Designing a minibinder against a ubiquitin-conjugating enzyme

The target is the ubiquitin-conjugating enzyme E2 D2B-like protein from Frankliniella. The binding site covers its first helix and the neighbouring loops and strands.

Target sequence: MANIADRRLRIEMAQMATSPLPYARAKPREENIRIWDASVMGPVGSPYEGGKFNFTMTFYSDYPSRAPKVTFKTKIYHCNINPIGNVCLNILKMQADGGSWSSGMGVNSILLSMHQLLGEPNPDDPLVRSISQMYKKKRDEHDRIARRWTEEFAMGKATQK

The binder has 89 residues and meets this site with two helices.

Starting design: QSPEGKGINKGLSGEEIAENLKKAKIIQKIKQKLFKEFQKLDKREYELDQSPKAKDPETQKEMEALEKATYKLAMTLVKLSKIKKDLES

The predicted pose of the binder on its target:
Amino acid sequence: MANIADRRLRIEMAQMATSPLPYARAKPREENIRIWDASVMGPVGSPYEGGKFNFTMTFYSDYPSRAPKVTFKTKIYHCNINPIGNVCLNILKMQADGGSWSSGMGVNSILLSMHQLLGEPNPDDPLVRSISQMYKKKRDEHDRIARRWTEEFAMGKATQK
Amino acid sequence: QSPEGKGINKGLSGEEIAENLKKAKIIQKIKQKLFKEFQKLDKREYELDQSPKAKDPETQKEMEALEKATYKLAMTLVKLSKIKKDLES
């Protein structure tokens, strides 16, 4: 019997290749269909604009019943993304844990939600409280720091080599 | 990788660009046909898995061949998508 996760990921791979998103890319690693390298562009009008933000998705053998593990790779000043790459995003949490993951969701759902998270942070549910406080109380300063980090870490100085 | 963001159309004549865009449209039609074939083979794999004979050795052989063929089609679609994007850039 073919593994359900691997079959589902083949379907998503083919669907995404046929209808690629304009603001995001994702594809499996050649050696392991359960590990995907992905990127989203910073949303227009946000301090992340012009940035390319990389992350990995690691899919479990019971995918899509469980959400994948997402690890953010590009350094970012964002209250929902911490320095070791954890991401607080409701779609990535199982419903038993208060999240909104469902088996009908997939890679495109995660890419859309990640892109939206960059443009609309959730400061009331932060992973990095100092950043969420800056976002709530000193928005202009938050945006200046986030812009500076985007220019330093997300615009290709060291990442495309 | 070569310098990022360099399109293959940069520096080409208008006639050469038009030819590349024509090739991109042909590739899109090929992608559509291959995606339909992917869907057909994936449906067959699923039907065999749900059948009373799913565990028969011959059925398992066919399912394995379908799994390999669908993966190869998906990889081909990824490669064609990149080629089409390059022709349009």

All structures and outcomes here come from computational prediction, and none is measured. Each round compares a binder variant with the working design, the best one so far.

1. Q: If you try T70M in the binder, what do you anticipate? A: A large decline in predicted binding. T70, on binder helix 2, hydrogen-bonds to target R10, and with methionine the binder cannot be placed reliably. The longer, nonpolar side chain cannot make that bond and may crowd the site. T70 stays.

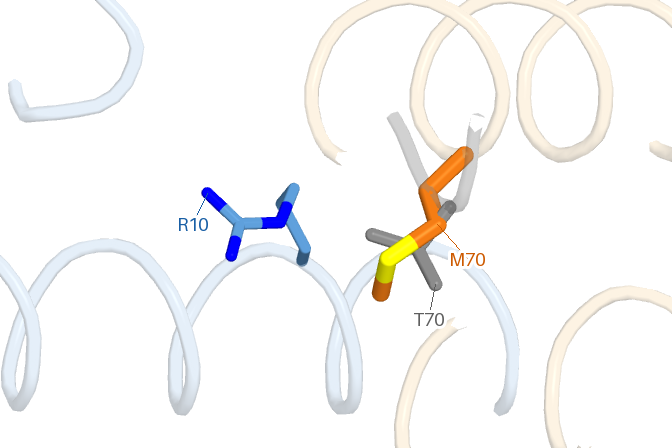
T70M beside target R10, with the old side chain gray, the new one orange and target residues blue. Throughout, dashed lines are the polar contacts of just the one model drawn; the description keeps to bonds found in a majority of the models.

2. Q: Is E4F worth making? A: Probably, yes; a gain in binding is predicted. E4, in a binder loop, has no lasting partner, whereas phenylalanine lies against target Y23, A24, R25, S39, V40, M41 and K52. The ring seems to add a hydrophobic anchor on the target's strands. E4F joins the working design.

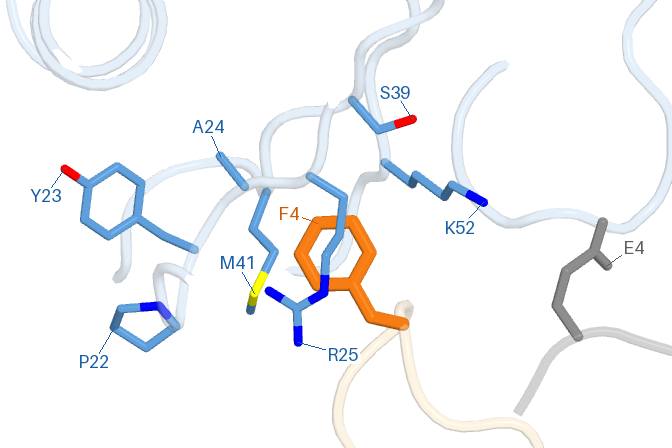
E4F near target Y23, A24, R25 and M41, with the old binder laid onto the new pose.

3. Q: Suppose someone swaps in E67A. Is that an upgrade? A: Yes, a predicted upgrade. On binder helix 2, E67 forms a salt bridge with target R10 but also sits near the negative D6. Alanine only grazes R10, while binder Q60 gains contact with target M1 and binder F4 leaves target V40. Relieving the repulsion plausibly outweighs losing the bridge. E67A is kept.

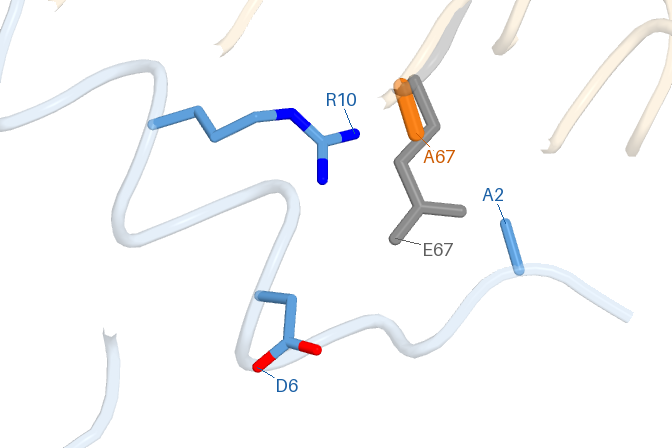
E67A with target A2, D6 and R10.

4. Q: Does the Q60R variant bind less well than the working design? A: No, it is predicted to bind about as well. Q60, on binder helix 2, touches target M1 and hydrogen-bonds to its backbone. Arginine holds no steady contact, which suggests that this bond is dispensable. Q60 stays.

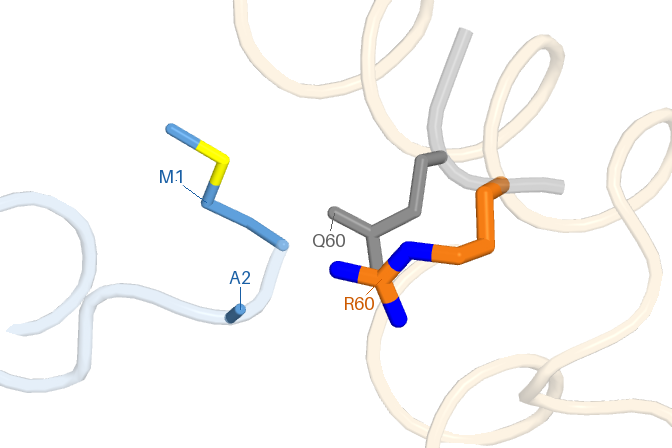
Q60R with target M1 and A2.

5. Q: Is K85W harmful or helpful to the complex? A: Neither; it is computed to be roughly neutral. K85, on binder helix 2, lies against the similarly positive target R25. Tryptophan removes that repulsion but finds no partner, and binder F4 and Q60 lose touch with target K52 and M1, respectively. These effects may cancel, and the replacement is set aside.

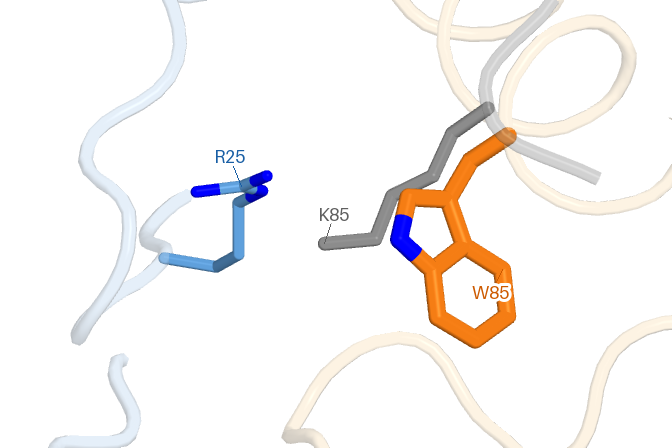
K85W with target R25.

6. Q: Is the D42N version a better binder than the working design? A: No, it is predicted to be far poorer. D42, on binder helix 1, forms a salt bridge with target R7 and rests against I11. Asparagine still touches both but lacks the charge, the likely reason for the fall. Binder E45 also gains contact with target R7, and binder F4 loses target K52. D42 stays.

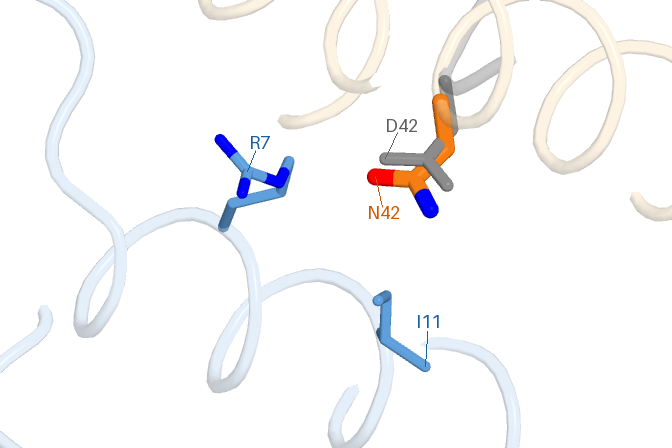
D42N with target R7 and I11.

7. Q: What would you anticipate from K55M? A: A decline in predicted binding. Neither lysine nor methionine at this binder loop position keeps hold of the target, so the contacts do not explain the result. K55 stays.

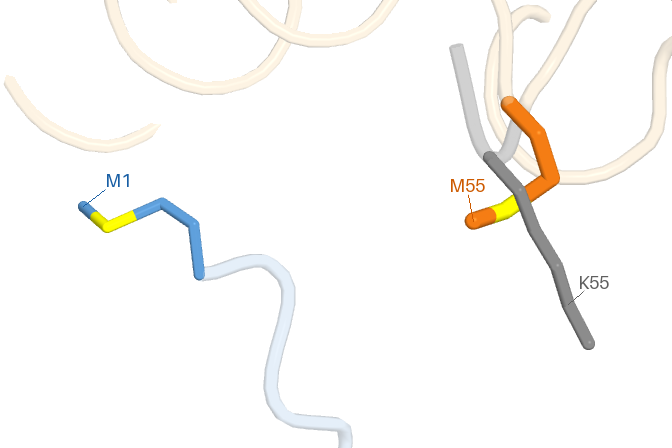
K55M with target M1.

8. Q: How about Q60F: is it worthwhile? A: Probably not; binding is predicted to fall. Phenylalanine still meets target M1, without glutamine's hydrogen bond. Arginine loses that bond at no evident cost, so the bulky ring may simply suit this spot poorly. Q60 stays.

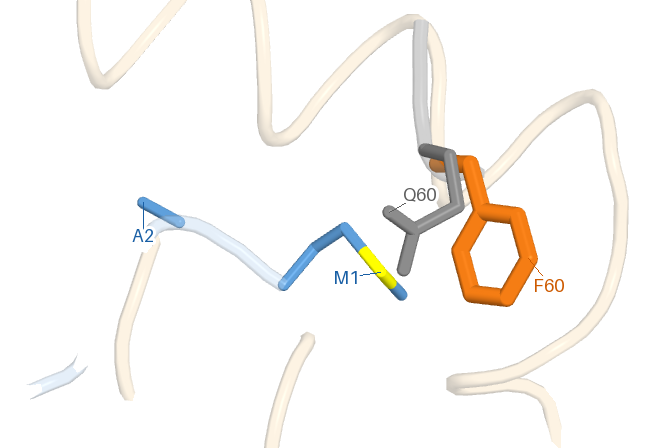
Q60F with target M1 and A2.

9. Q: Would swapping in A67R/L77M be an upgrade? A: No, a large predicted downgrade. On binder helix 2, R67 puts a positive charge against target R10, while M77 extends leucine's contact with target A14 to A17. Elsewhere, binder Y71 gains a hydrogen bond to the backbone of target E30. Charge repulsion is a plausible cause, but neither replacement is tested alone. Both are dropped.

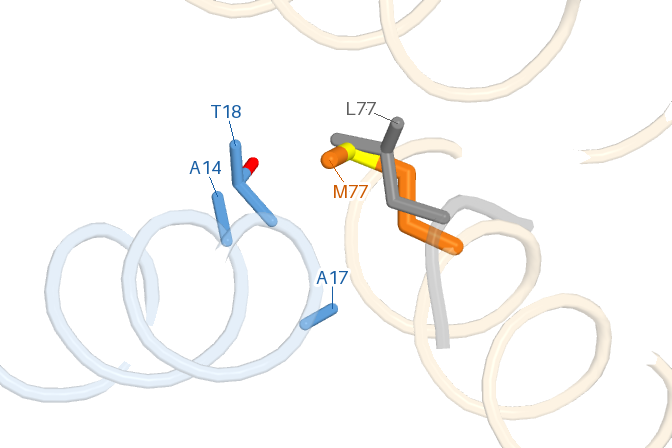
L77M with target A14, A17 and T18.

10. Q: Does the F38Y/Q60L variant bind less well than the working design? A: Yes, far less well, by prediction. F38, on binder helix 1, nestles among target R10, I11 and A14, and the variant yields no dependable arrangement of the complex. Tyrosine's hydroxyl may not fit there, but leucine also forfeits the hydrogen bond to target M1, so the cause is unresolved. Neither is kept.

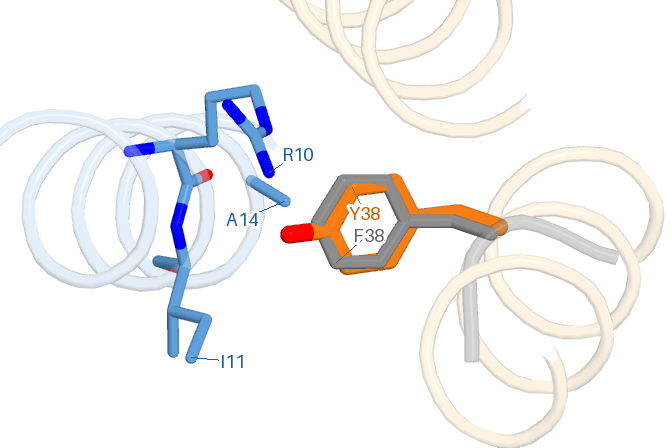
F38Y with target R10, I11 and A14.

11. Q: Does E45W help or harm the complex? A: It is predicted to harm it greatly. E45, on binder helix 1, forms a salt bridge with target R10. Tryptophan instead leans on target A2, I4 and R7, and this new packing apparently cannot make up for the charge pair. E45 stays.

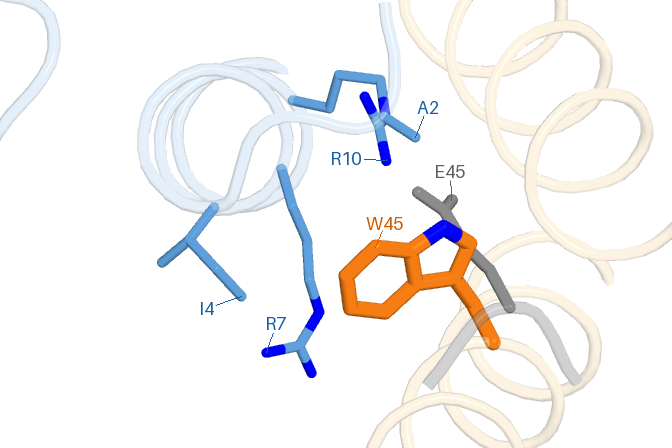
E45W with target A2, I4, R7 and R10.

12. Q: Is the F4H/Q60D version the better binder? A: No, it is predicted to be poorer. The more polar histidine gives up phenylalanine's hold on the patch around target Y23 and M41, and aspartate only brushes target M1. Losing the anchor would fit round 2, though either replacement could contribute. Both are dropped.

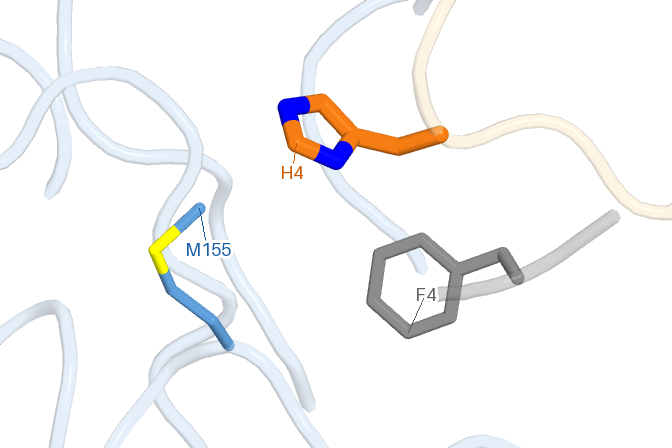
F4H with target M155, the old binder laid onto the new pose.

13. Q: If you try F35Y/K82E, what outcome do you expect? A: An improvement in predicted binding. On binder helix 1, tyrosine keeps phenylalanine's contacts with target A14 and Q15, though here it misses T18. On helix 2, K82 has no regular partner, whereas glutamate forms a salt bridge with target K27. That bridge is an appealing explanation, but the gain belongs to the pair. Both are carried forward.

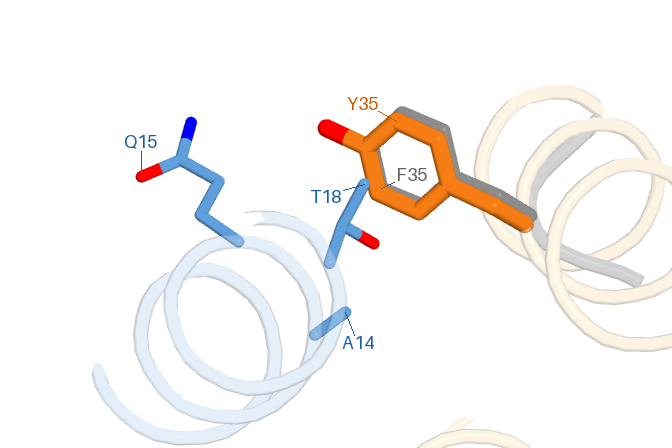
F35Y with target A14, Q15 and T18.

14. Q: Is K31V/F38R worth a try? A: Probably not; binding is predicted to fall sharply. No trustworthy placement of the binder emerges. On binder helix 1, valine cannot make lysine's hydrogen bond to the backbone of target A17, and arginine brings a charge to the ring's seat beside target R10 and I11. Either could matter, and neither is kept.

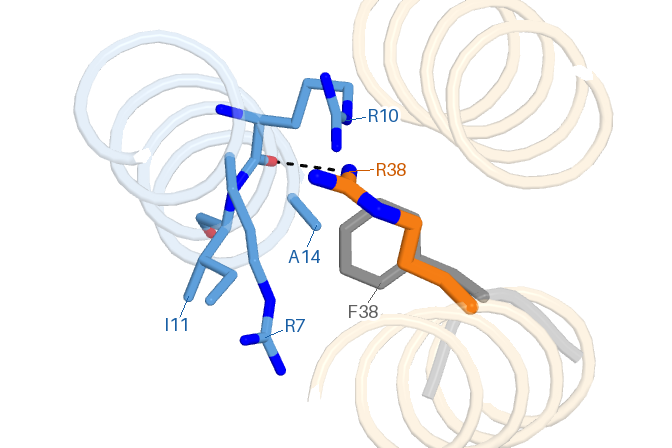
F38R with target R7, R10, I11 and A14.

15. Q: Suppose K85D goes in. Is that an upgrade? A: Yes, a large predicted upgrade. Aspartate turns the repulsion with target R25 into a salt bridge. Binder Q28 and K31 also gain contacts with target T18, while binder S81 loses its hydrogen bond to target A17. Since tryptophan brings no gain here, the attraction probably matters more than removing lysine. K85D joins the working design.

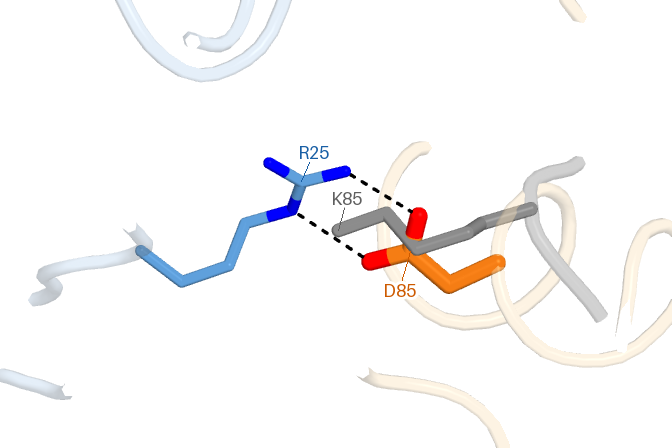
K85D with target R25.

16. Q: Does the A74I/K79N variant bind less well than the working design? A: Yes, weaker binding is predicted. On binder helix 2, A74 sits against target M13 and A14. Isoleucine meets R10 and M13 instead, and binder Y71 loses target M13. Asparagine gives up lysine's faint contact with target E30. Crowding at position 74 is possible, but is not tested alone. Both are dropped.

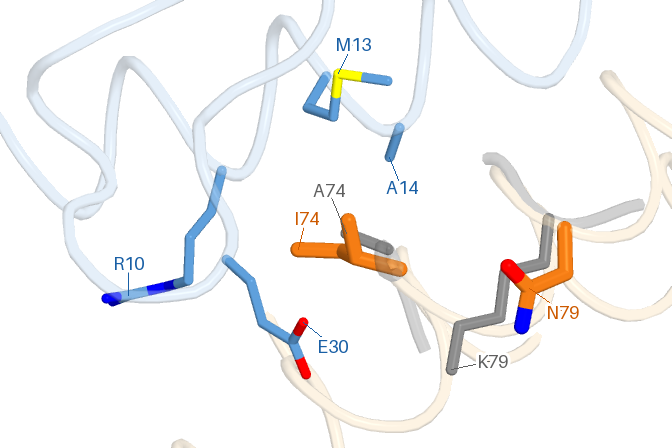
A74I/K79N with target R10, M13, A14 and E30.

17. Q: Is K31N helpful or harmful? A: Neither; predicted binding is about level. Lysine hydrogen-bonds to the backbone of target A17 and touches T18, whereas the shorter asparagine hardly reaches either. A new salt bridge from binder K79 to target E30 and a restored bond from binder S81 to target A17 may compensate. K31 stays.

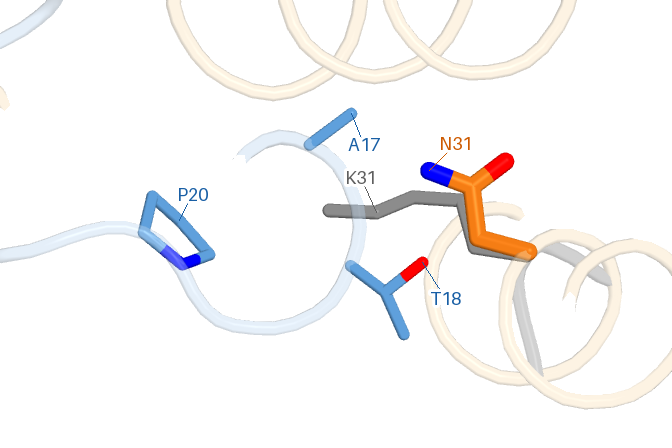
K31N with target A17, T18 and P20.

18. Q: Is the Y35F/K79A version a better binder than the working design? A: No, they are predicted to be on par. In this comparison either ring covers target A14, Q15 and T18, and alanine loses only a glancing contact with target E30. The hydroxyl seems unnecessary, which points indirectly to K82E in round 13. The working design is unchanged.

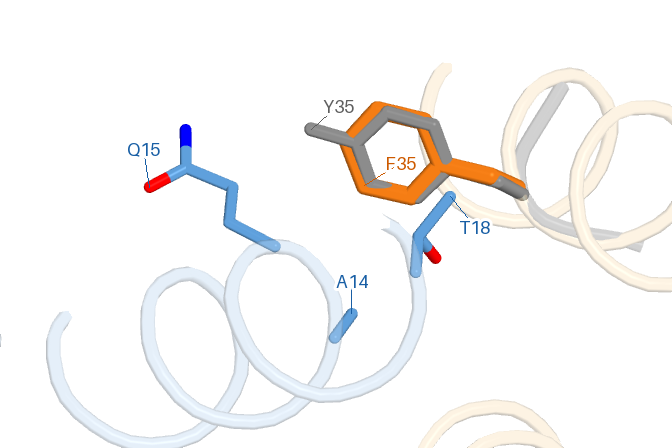
Y35F with target A14, Q15 and T18.

The best design overall comes from round 15 and carries E4F/F35Y/E67A/K82E/K85D. It is predicted to bind far better than the start, and its interface is modelled with confidence.

Final design: QSPFGKGINKGLSGEEIAENLKKAKIIQKIKQKLYKEFQKLDKREYELDQSPKAKDPETQKEMEALAKATYKLAMTLVKLSEIKDDLES

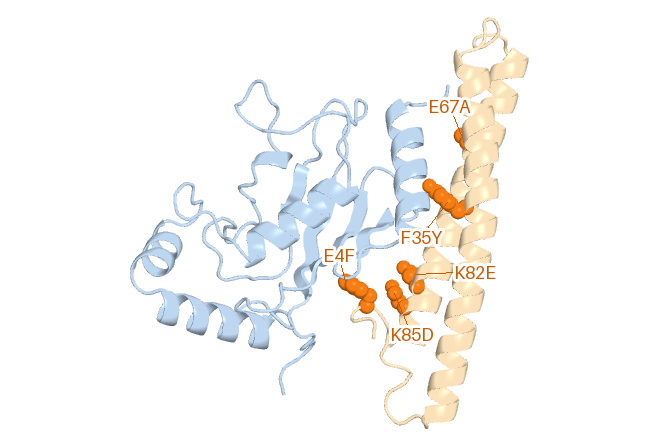
The final complex, with the target pale blue, the binder pale orange and side chains that differ from the start as orange spheres.

Against this target, the predictions favor acidic side chains facing its positive ones: binder D42 with target R7, E45 with R10, E82 with K27, and D85 with R25. Binder position 67 is the exception, where alanine does better than either glutamate or arginine, probably because target D6 and R10 are both close.

They also favor a hydrophobic ring at binder position 4 beside target Y23 and M41, and aromatic rings at 35 and 38 along the target's first helix. Binder T70 is best left to hydrogen-bond with target R10, and keeping A74 small looks prudent. Binder positions 31, 60 and 79 appear to tolerate some changes. The predictions argue against positive charges beside the target's arginines, and against trading the salt bridges at binder positions 42 and 45 for neutral contacts.